Researcher: The target is an ABM domain-containing protein with this sequence: MFIAMNRFKVVKGEEAAFETVWSSRKTRLDEMNGFIAFRLLKGPEKEDHTLYSSHTTWASKEDFTAWTKSDQFRESHRNAGQPRATPMYLGHPEFEGFETVLSEANPHLPRQAAE

The starting nanobody is: QVQLVESGGGLVQAGGSLRLACIASGRTDSIVIMAWFRQAPGKEREFVAAILFIGDTTYYGESVKGRFTISRDNAKNTVYLQMNRLKPEDTAVYFCAAANWFGFGLYSPRYYYFWGQGTQVTVSS

Here is the predicted structure of the unmutated complex.
Amino acid sequence: MFIAMNRFKVVKGEEAAFETVWSSRKTRLDEMNGFIAFRLLKGPEKEDHTLYSSHTTWASKEDFTAWTKSDQFRESHRNAGQPRATPMYLGHPEFEGFETVLSEANPHLPRQAAE
Amino acid sequence: QVQLVESGGGLVQAGGSLRLACIASGRTDSIVIMAWFRQAPGKEREFVAAILFIGDTTYYGESVKGRFTISRDNAKNTVYLQMNRLKPEDTAVYFCAAANWFGFGLYSPRYYYFWGQGTQVTVSS
Repeated sequence: MFIAMNRFKVVKGEEAAFETVWSSRKTRLDEMNGFIAFRLLKGPEKEDHTLYSSHTTWASKEDFTAWTKSDQFRESHRNAGQPRATPMYLGHPEFEGFETVLSEANPHLPRQAAE
Repeated sequence: QVQLVESGGGLVQAGGSLRLACIASGRTDSIVIMAWFRQAPGKEREFVAAILFIGDTTYYGESVKGRFTISRDNAKNTVYLQMNRLKPEDTAVYFCAAANWFGFGLYSPRYYYFWGQGTQVTVSS
């Protein structure tokens, strides 16, 4: 399992606008083999920003890489429109990719809870 | 802090080739994508090519697809642009750009946070 994340330091007062950008995107991720889930995560508030993370779960790193080569990816980026002139976040976002090396699940819970 | 320095620009006859290089220095371990943009006098900055560091996926502008090839040498923190079958319309200042995130809009200059100073490419007819 591969987890891809972007970290954003969203400027105080821009939280709702930032969330709207993500909720309005057409990504076509649901067409991709090995795509499991997308989540936009709201983290702790700090003095000058609120931490957010875009969080995408894939069955494998190879599935994530195949997505970057796909027509769905190219079309989504071509059609994404121009980013705002004034960004909603401090500095620049940071990407982090993680391969799962240990996985434990509660055997007493339905597997559908991960949906 | 990332610094980008372009090299390899110059004067070439139409039909010829050039190879541009962009060397990254500083905190380069966070870079996830590097790109080339170009700007002709009086025109807006145009996307040329990009390379994603995970999986080495490449992206090309429609006007250069099939003629230009982007590649990288991770050991030297260097990205190359091989430009073949050059046309007078390819005359521009070519800029190297980089970003530390992976999202939507990689064809836009506003996606990229770090920029080089540019190198002039002139294609004579």

Where do they meet?

Modeller: The nanobody's CDR2 lies against a helical stretch of the target, from Lys61 to Arg74. CDR3 reaches the target's strand residues Asn6 and Phe95, the helix at His77, and loops around Pro83 and His92. Numbering is sequential along each chain, with no antibody scheme. All structures and outcomes here come from comparing computed predictions, not from measurements.

Researcher: What does isoleucine in place of Leu52 do? That CDR2 leucine rests against target Thr68.

Modeller: It is predicted to weaken binding greatly. No reliable pose emerges, so I can only infer that branching nearer the backbone fits poorly. The starting design remains the parent, the best design so far, on which each edit is made.

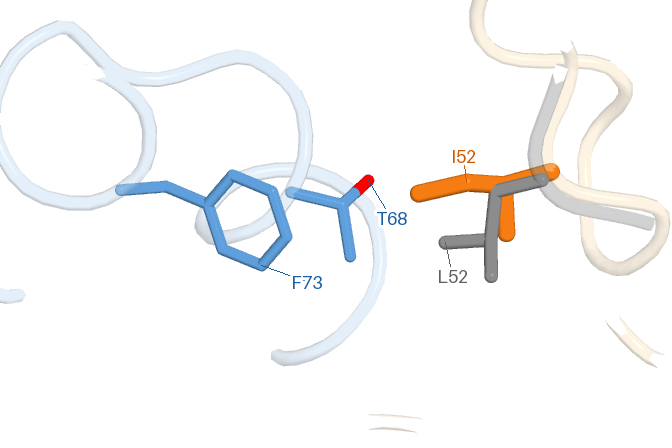
Isoleucine (orange) in place of Leu52 (gray), with target Thr68 and Phe73 in blue. Dashes in these pictures mark polar contacts in a single prediction; a bond that most other predictions lack is treated as absent in the text.

Researcher: And valine in place of Tyr59? The tyrosine hydrogen-bonds to the target's Thr68 backbone and lies against Phe73 and Arg74.

Modeller: That design is predicted to bind far worse, and its pose is uncertain. Valine lacks both the ring and the hydroxyl, so it probably cannot reach those partners.

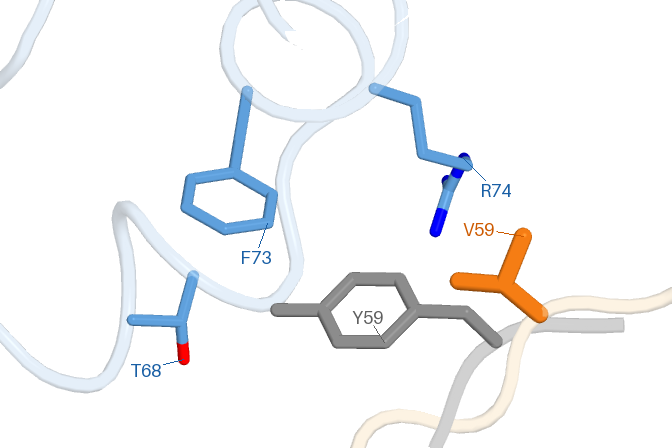
Valine in place of Tyr59, near target Thr68, Phe73 and Arg74.

Researcher: In CDR3, what about isoleucine in place of Phe104, which touches target Arg25, Thr27, Trp67, Ser76 and His77?

Modeller: Predicted binding is about the same, so the parent stays. Isoleucine keeps target Ser76 and His77 and adds Ala80, suggesting that a smaller hydrophobic group can serve here.

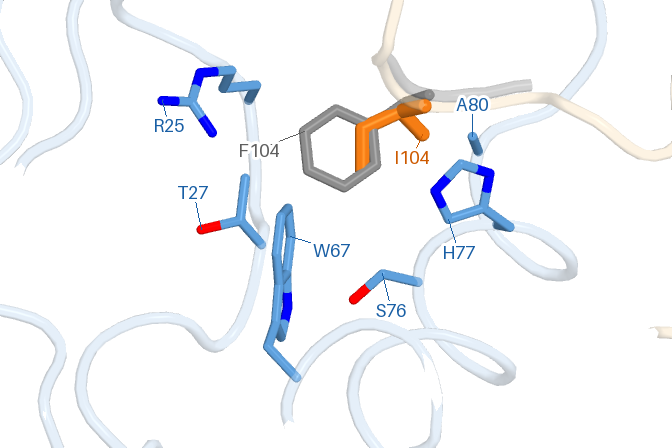
Isoleucine in place of Phe104, with target Arg25, Trp67, Ser76, His77 and Ala80.

Researcher: The binder's Tyr113 sits against target Gly91 and His92. How does valine in place of Tyr113 fare?

Modeller: It is predicted to bind much worse, with no trustworthy pose to inspect. Valine may be too short to cover that loop.

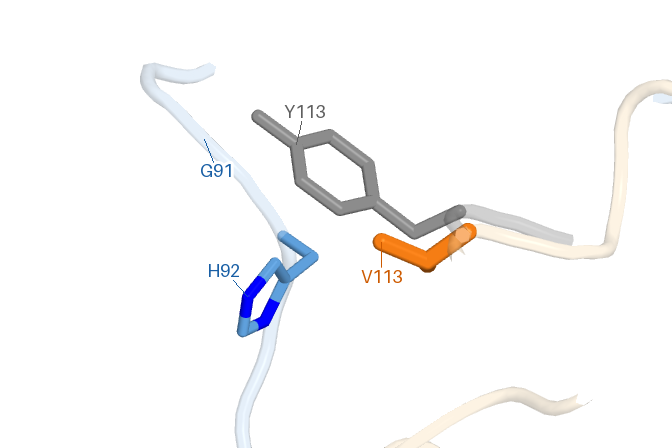
Valine in place of Tyr113, beside target Gly91 and His92.

Researcher: What about leucine in place of Ser108, a CDR3 residue touching target Pro83?

Modeller: The edit is predicted to weaken binding. Leucine only grazes target Gly81, and the binder's Arg110 shifts its hydrogen bond from the backbone of target Pro83 to that of Arg84. The added bulk seems to find little useful contact.

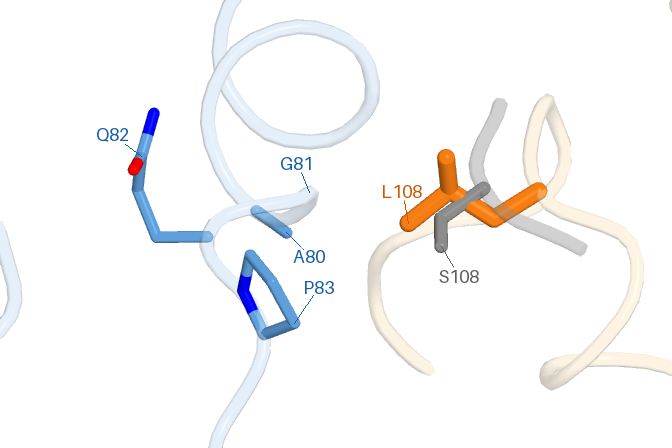
Leucine in place of Ser108, along target Ala80 to Pro83.

Researcher: And phenylalanine in place of Ser108, at that same contact with target Pro83?

Modeller: This design is predicted to bind better and becomes the parent. The ring lies against target Gly81 and Gln82, while the binder's Tyr113 trades contact with target Gly91 for a hydrogen bond to Tyr89. A flat ring probably fits against the loop backbone better than branched leucine does.

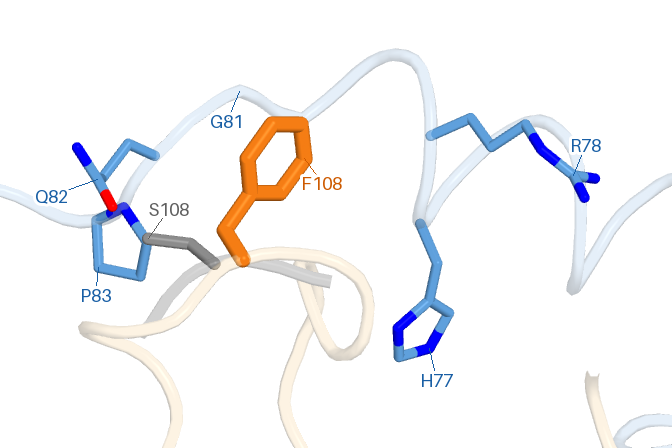
Phenylalanine in place of Ser108, with target Gly81, Gln82 and Pro83.

Researcher: Back in CDR2, what happens with serine in place of Thr57? The threonine hydrogen-bonds to target Thr68 and touches both it and Lys69.

Modeller: Serine is predicted to strengthen binding and is carried forward. It keeps the Thr68 interactions and adds a hydrogen bond to target Lys69, as does the backbone of the binder's Gly55. Removing the methyl group may give the lysine room to approach.

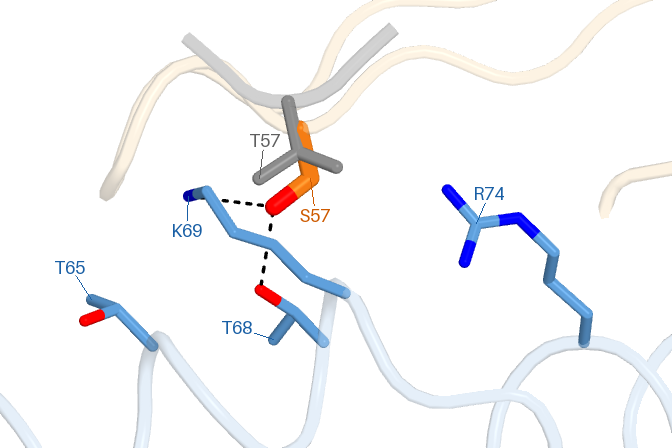
Serine in place of Thr57, with target Thr65, Thr68, Lys69 and Arg74.

Researcher: On that parent, what does leucine in place of Phe108 do, where the ring meets target Gly81 and Gln82?

Modeller: It is predicted to bind worse. Leucine again just brushes Gly81, and the binder's Gly105 and Leu106 lose their backbone hydrogen bonds to target His77. The ring may help seat the neighbouring stretch of CDR3.

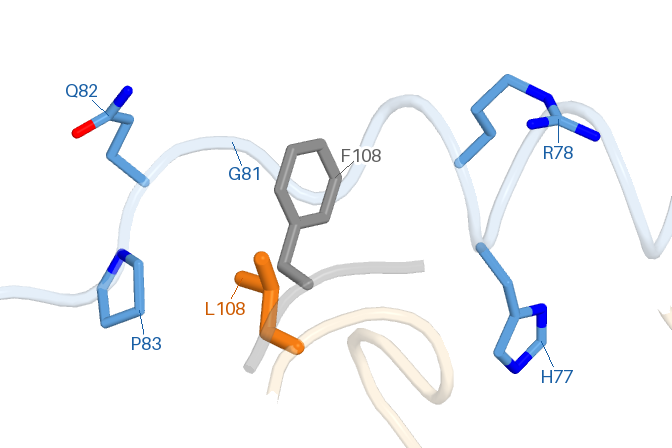
Leucine in place of Phe108, with target His77, Gly81 and Gln82.

Researcher: How about histidine in place of Phe102? This CDR3 residue contacts target Phe64 and Phe95, and its backbone hydrogen-bonds to target Asn6.

Modeller: That edit is predicted to weaken binding sharply. Histidine keeps the same partners, although elsewhere the bonds from binder Ser57 to target Lys69 and from binder Gly105 to target His77 disappear. The likely cost is burying a polar ring among hydrophobic ones.

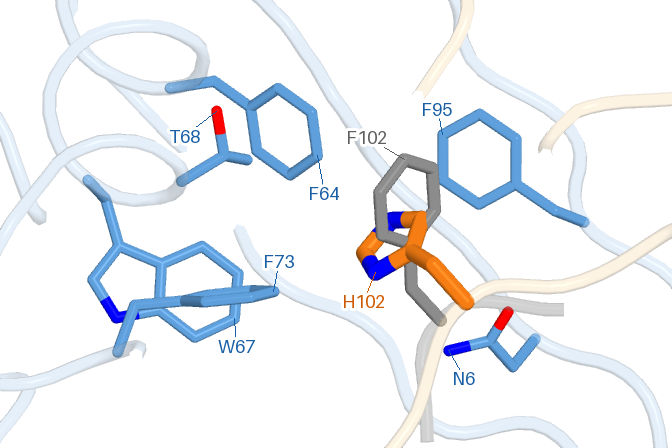
Histidine in place of Phe102, among target Asn6, Phe64, Phe73 and Phe95.

Researcher: And glutamate in place of Tyr107, which leans on target His77 and Arg78?

Modeller: The design is predicted to bind worse. Glutamate still touches His77 and bonds to it through the backbone, but it loses Arg78 and forms no salt bridge. The binder's Gly103 also loses its bond to His77. Ring contact appears more useful here than an opposite charge.

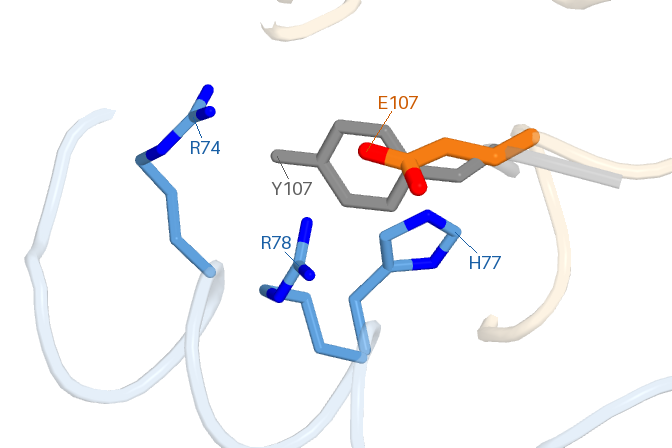
Glutamate in place of Tyr107, with target Arg74, His77 and Arg78.

Researcher: What about isoleucine in place of Phe102, against target Phe64 and Phe95?

Modeller: It is predicted to bind better, making this the new parent. Isoleucine retains those contacts and the backbone bond to target Asn6, and also touches target Phe73. The binder's Arg110 gains a backbone bond to target Gln82. A compact, nonpolar side chain probably nestles more easily among these rings.

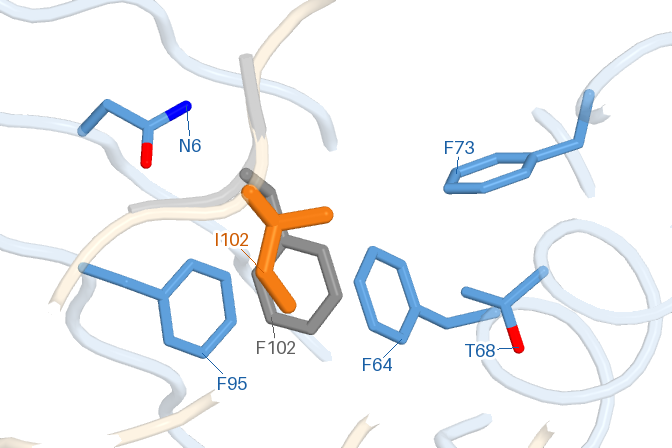
Isoleucine in place of Phe102, with target Asn6, Phe64, Phe73 and Phe95.

Researcher: What follows from serine in place of Tyr59, whose side chain reaches target Thr68, Phe73 and Arg74?

Modeller: This is predicted to weaken binding greatly. Only a faint contact with Arg74 remains there. Taken with valine, it suggests that neither a short polar group nor a short hydrophobic one replaces tyrosine's reach.

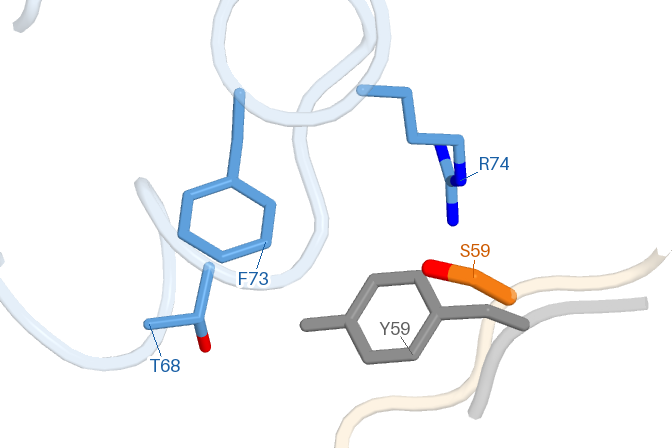
Serine in place of Tyr59, near target Thr68, Phe73 and Arg74.

Researcher: And tyrosine in place of Ile102, now sitting among target Phe64, Phe73 and Phe95?

Modeller: Tyrosine is predicted to bind worse. The backbone bond to target Asn6 survives, but the Phe73 contact goes, as does the backbone bond from binder Arg110 to target Gln82. Both size and polarity may count against it.

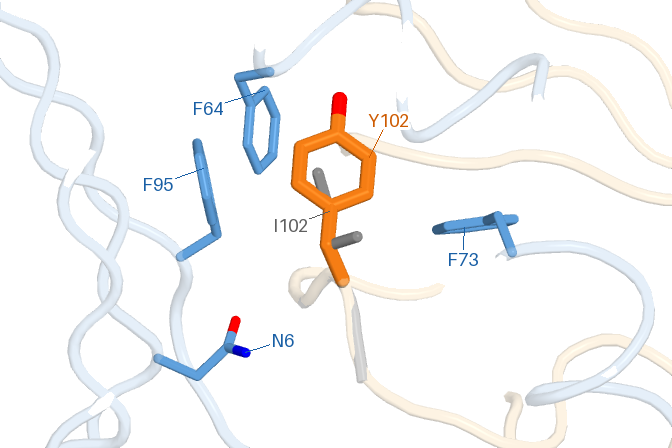
Tyrosine in place of Ile102, with target Asn6, Phe64, Phe73 and Phe95.

Researcher: In this parent, Phe108 touches target Arg78, Gly81 and Gln82. What does threonine in place of Phe108 do?

Modeller: It is predicted to weaken binding. Threonine touches target Pro83 instead, while binder Arg110 lets go of target Gln82 and binder Tyr113 loses its bond to target Tyr89. It is probably too small to cover the ring's patch.

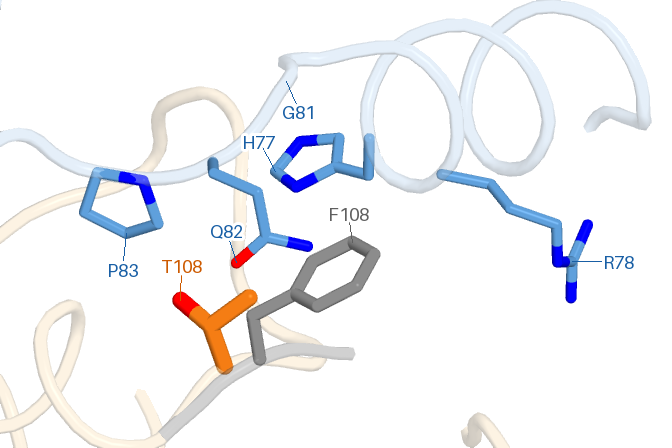
Threonine in place of Phe108, with target Arg78, Gly81, Gln82 and Pro83.

Researcher: How does the trial of tyrosine in place of Ser57 go? The serine hydrogen-bonds to target Thr68 and Lys69.

Modeller: That design is predicted to bind far worse. Tyrosine rests on target Thr65 and Lys69 without those bonds, and the backbones of binder Gly55 and Thr58 lose theirs to target Lys69 and Arg74. The large ring likely pushes CDR2 out of position.

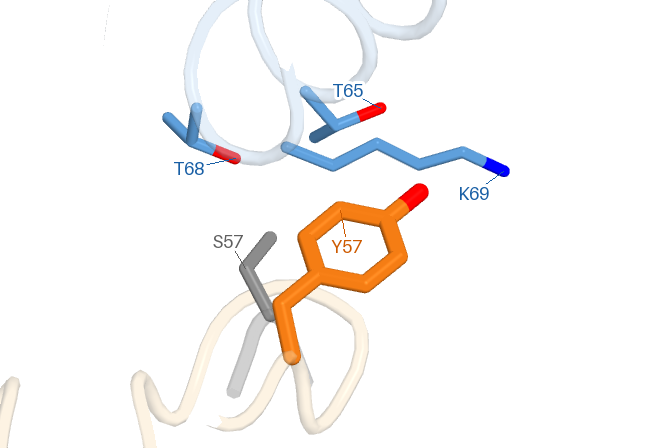
Tyrosine in place of Ser57, beside target Thr65, Thr68 and Lys69.

Researcher: Next door, what about tryptophan in place of Thr58, whose backbone bonds to target Arg74?

Modeller: Predicted binding is essentially unchanged, and the edit is not kept. The backbone bond persists, and the side chain probably points away from the target.

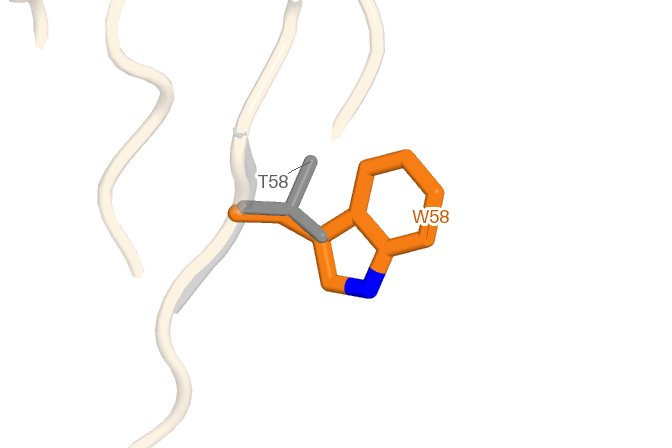
Tryptophan in place of Thr58, with no target residue close enough to draw.

Researcher: And tyrosine in place of Phe108, against target Arg78, Gly81 and Gln82?

Modeller: It is predicted to bind about as well, so phenylalanine stays. Tyrosine keeps Gly81 and Gln82 and hydrogen-bonds to the Arg78 backbone. The ring seems to be what matters, with the new bond perhaps just repaying the hydroxyl's lost contact with water.

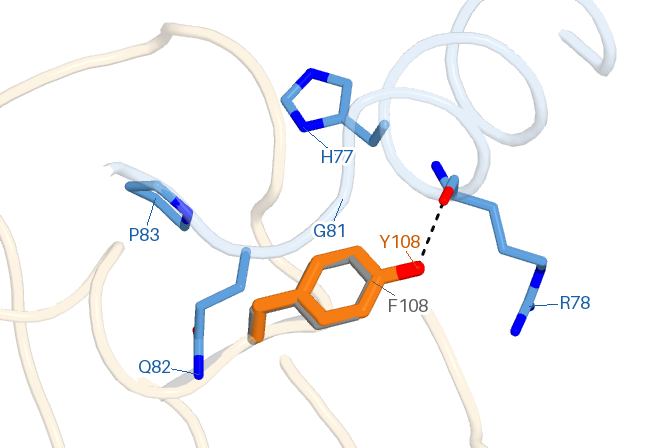
Tyrosine in place of Phe108, with target Arg78, Gly81 and Gln82.

Researcher: What about valine in place of Thr58, at the backbone contact with target Arg74?

Modeller: The prediction hardly moves, and the parent stands. The bond remains, as it does with tryptophan, which fits a position that contributes through its backbone alone.

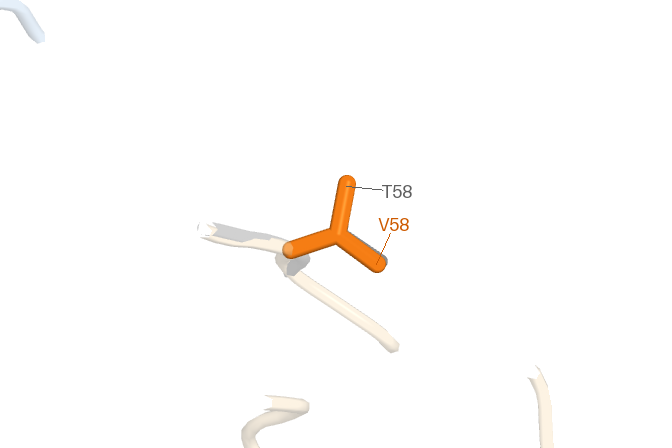
Valine in place of Thr58, with no target residue near enough to show.

Researcher: Which design comes out best overall?

Modeller: The one with serine in place of Thr57, isoleucine in place of Phe102 and phenylalanine in place of Ser108. It is predicted to bind far better than the start, and its interface is modelled with confidence. Its sequence is: QVQLVESGGGLVQAGGSLRLACIASGRTDSIVIMAWFRQAPGKEREFVAAILFIGDSTYYGESVKGRFTISRDNAKNTVYLQMNRLKPEDTAVYFCAAANWIGFGLYFPRYYYFWGQGTQVTVSS

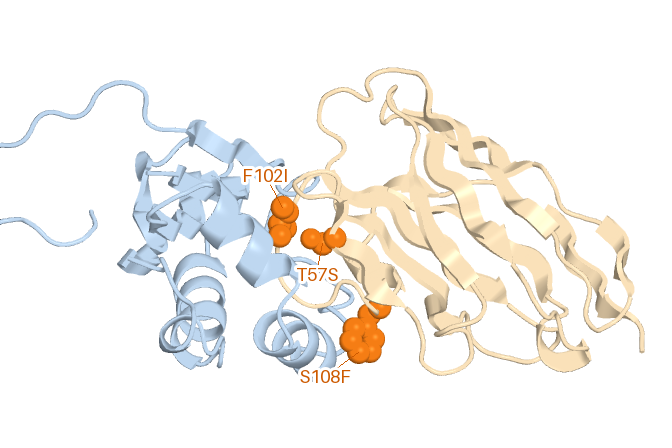
The final complex, with the target pale blue, the binder pale orange and the changed side chains as orange spheres.

Researcher: So what does this target want from a binder?

Modeller: In CDR2, the predictions favor a small hydrogen-bonding residue at 57, facing target Thr68 and Lys69, with Leu52 and Tyr59 retained. In CDR3, they favor a compact hydrophobic residue at 102 among the target's phenylalanines, an aromatic ring at 108 against target Gly81 and Gln82, and the tyrosines at 107 and 113. The best design also keeps CDR3's backbone bonds to target Asn6, His77 and Phe95. Binder positions 58 and 104 tolerate the replacements tried, without gain.

The predictions argue against isoleucine at binder position 52, bulk at 57, short side chains at 59 and 113, polar rings at 102, glutamate at 107, and giving up the ring at 108.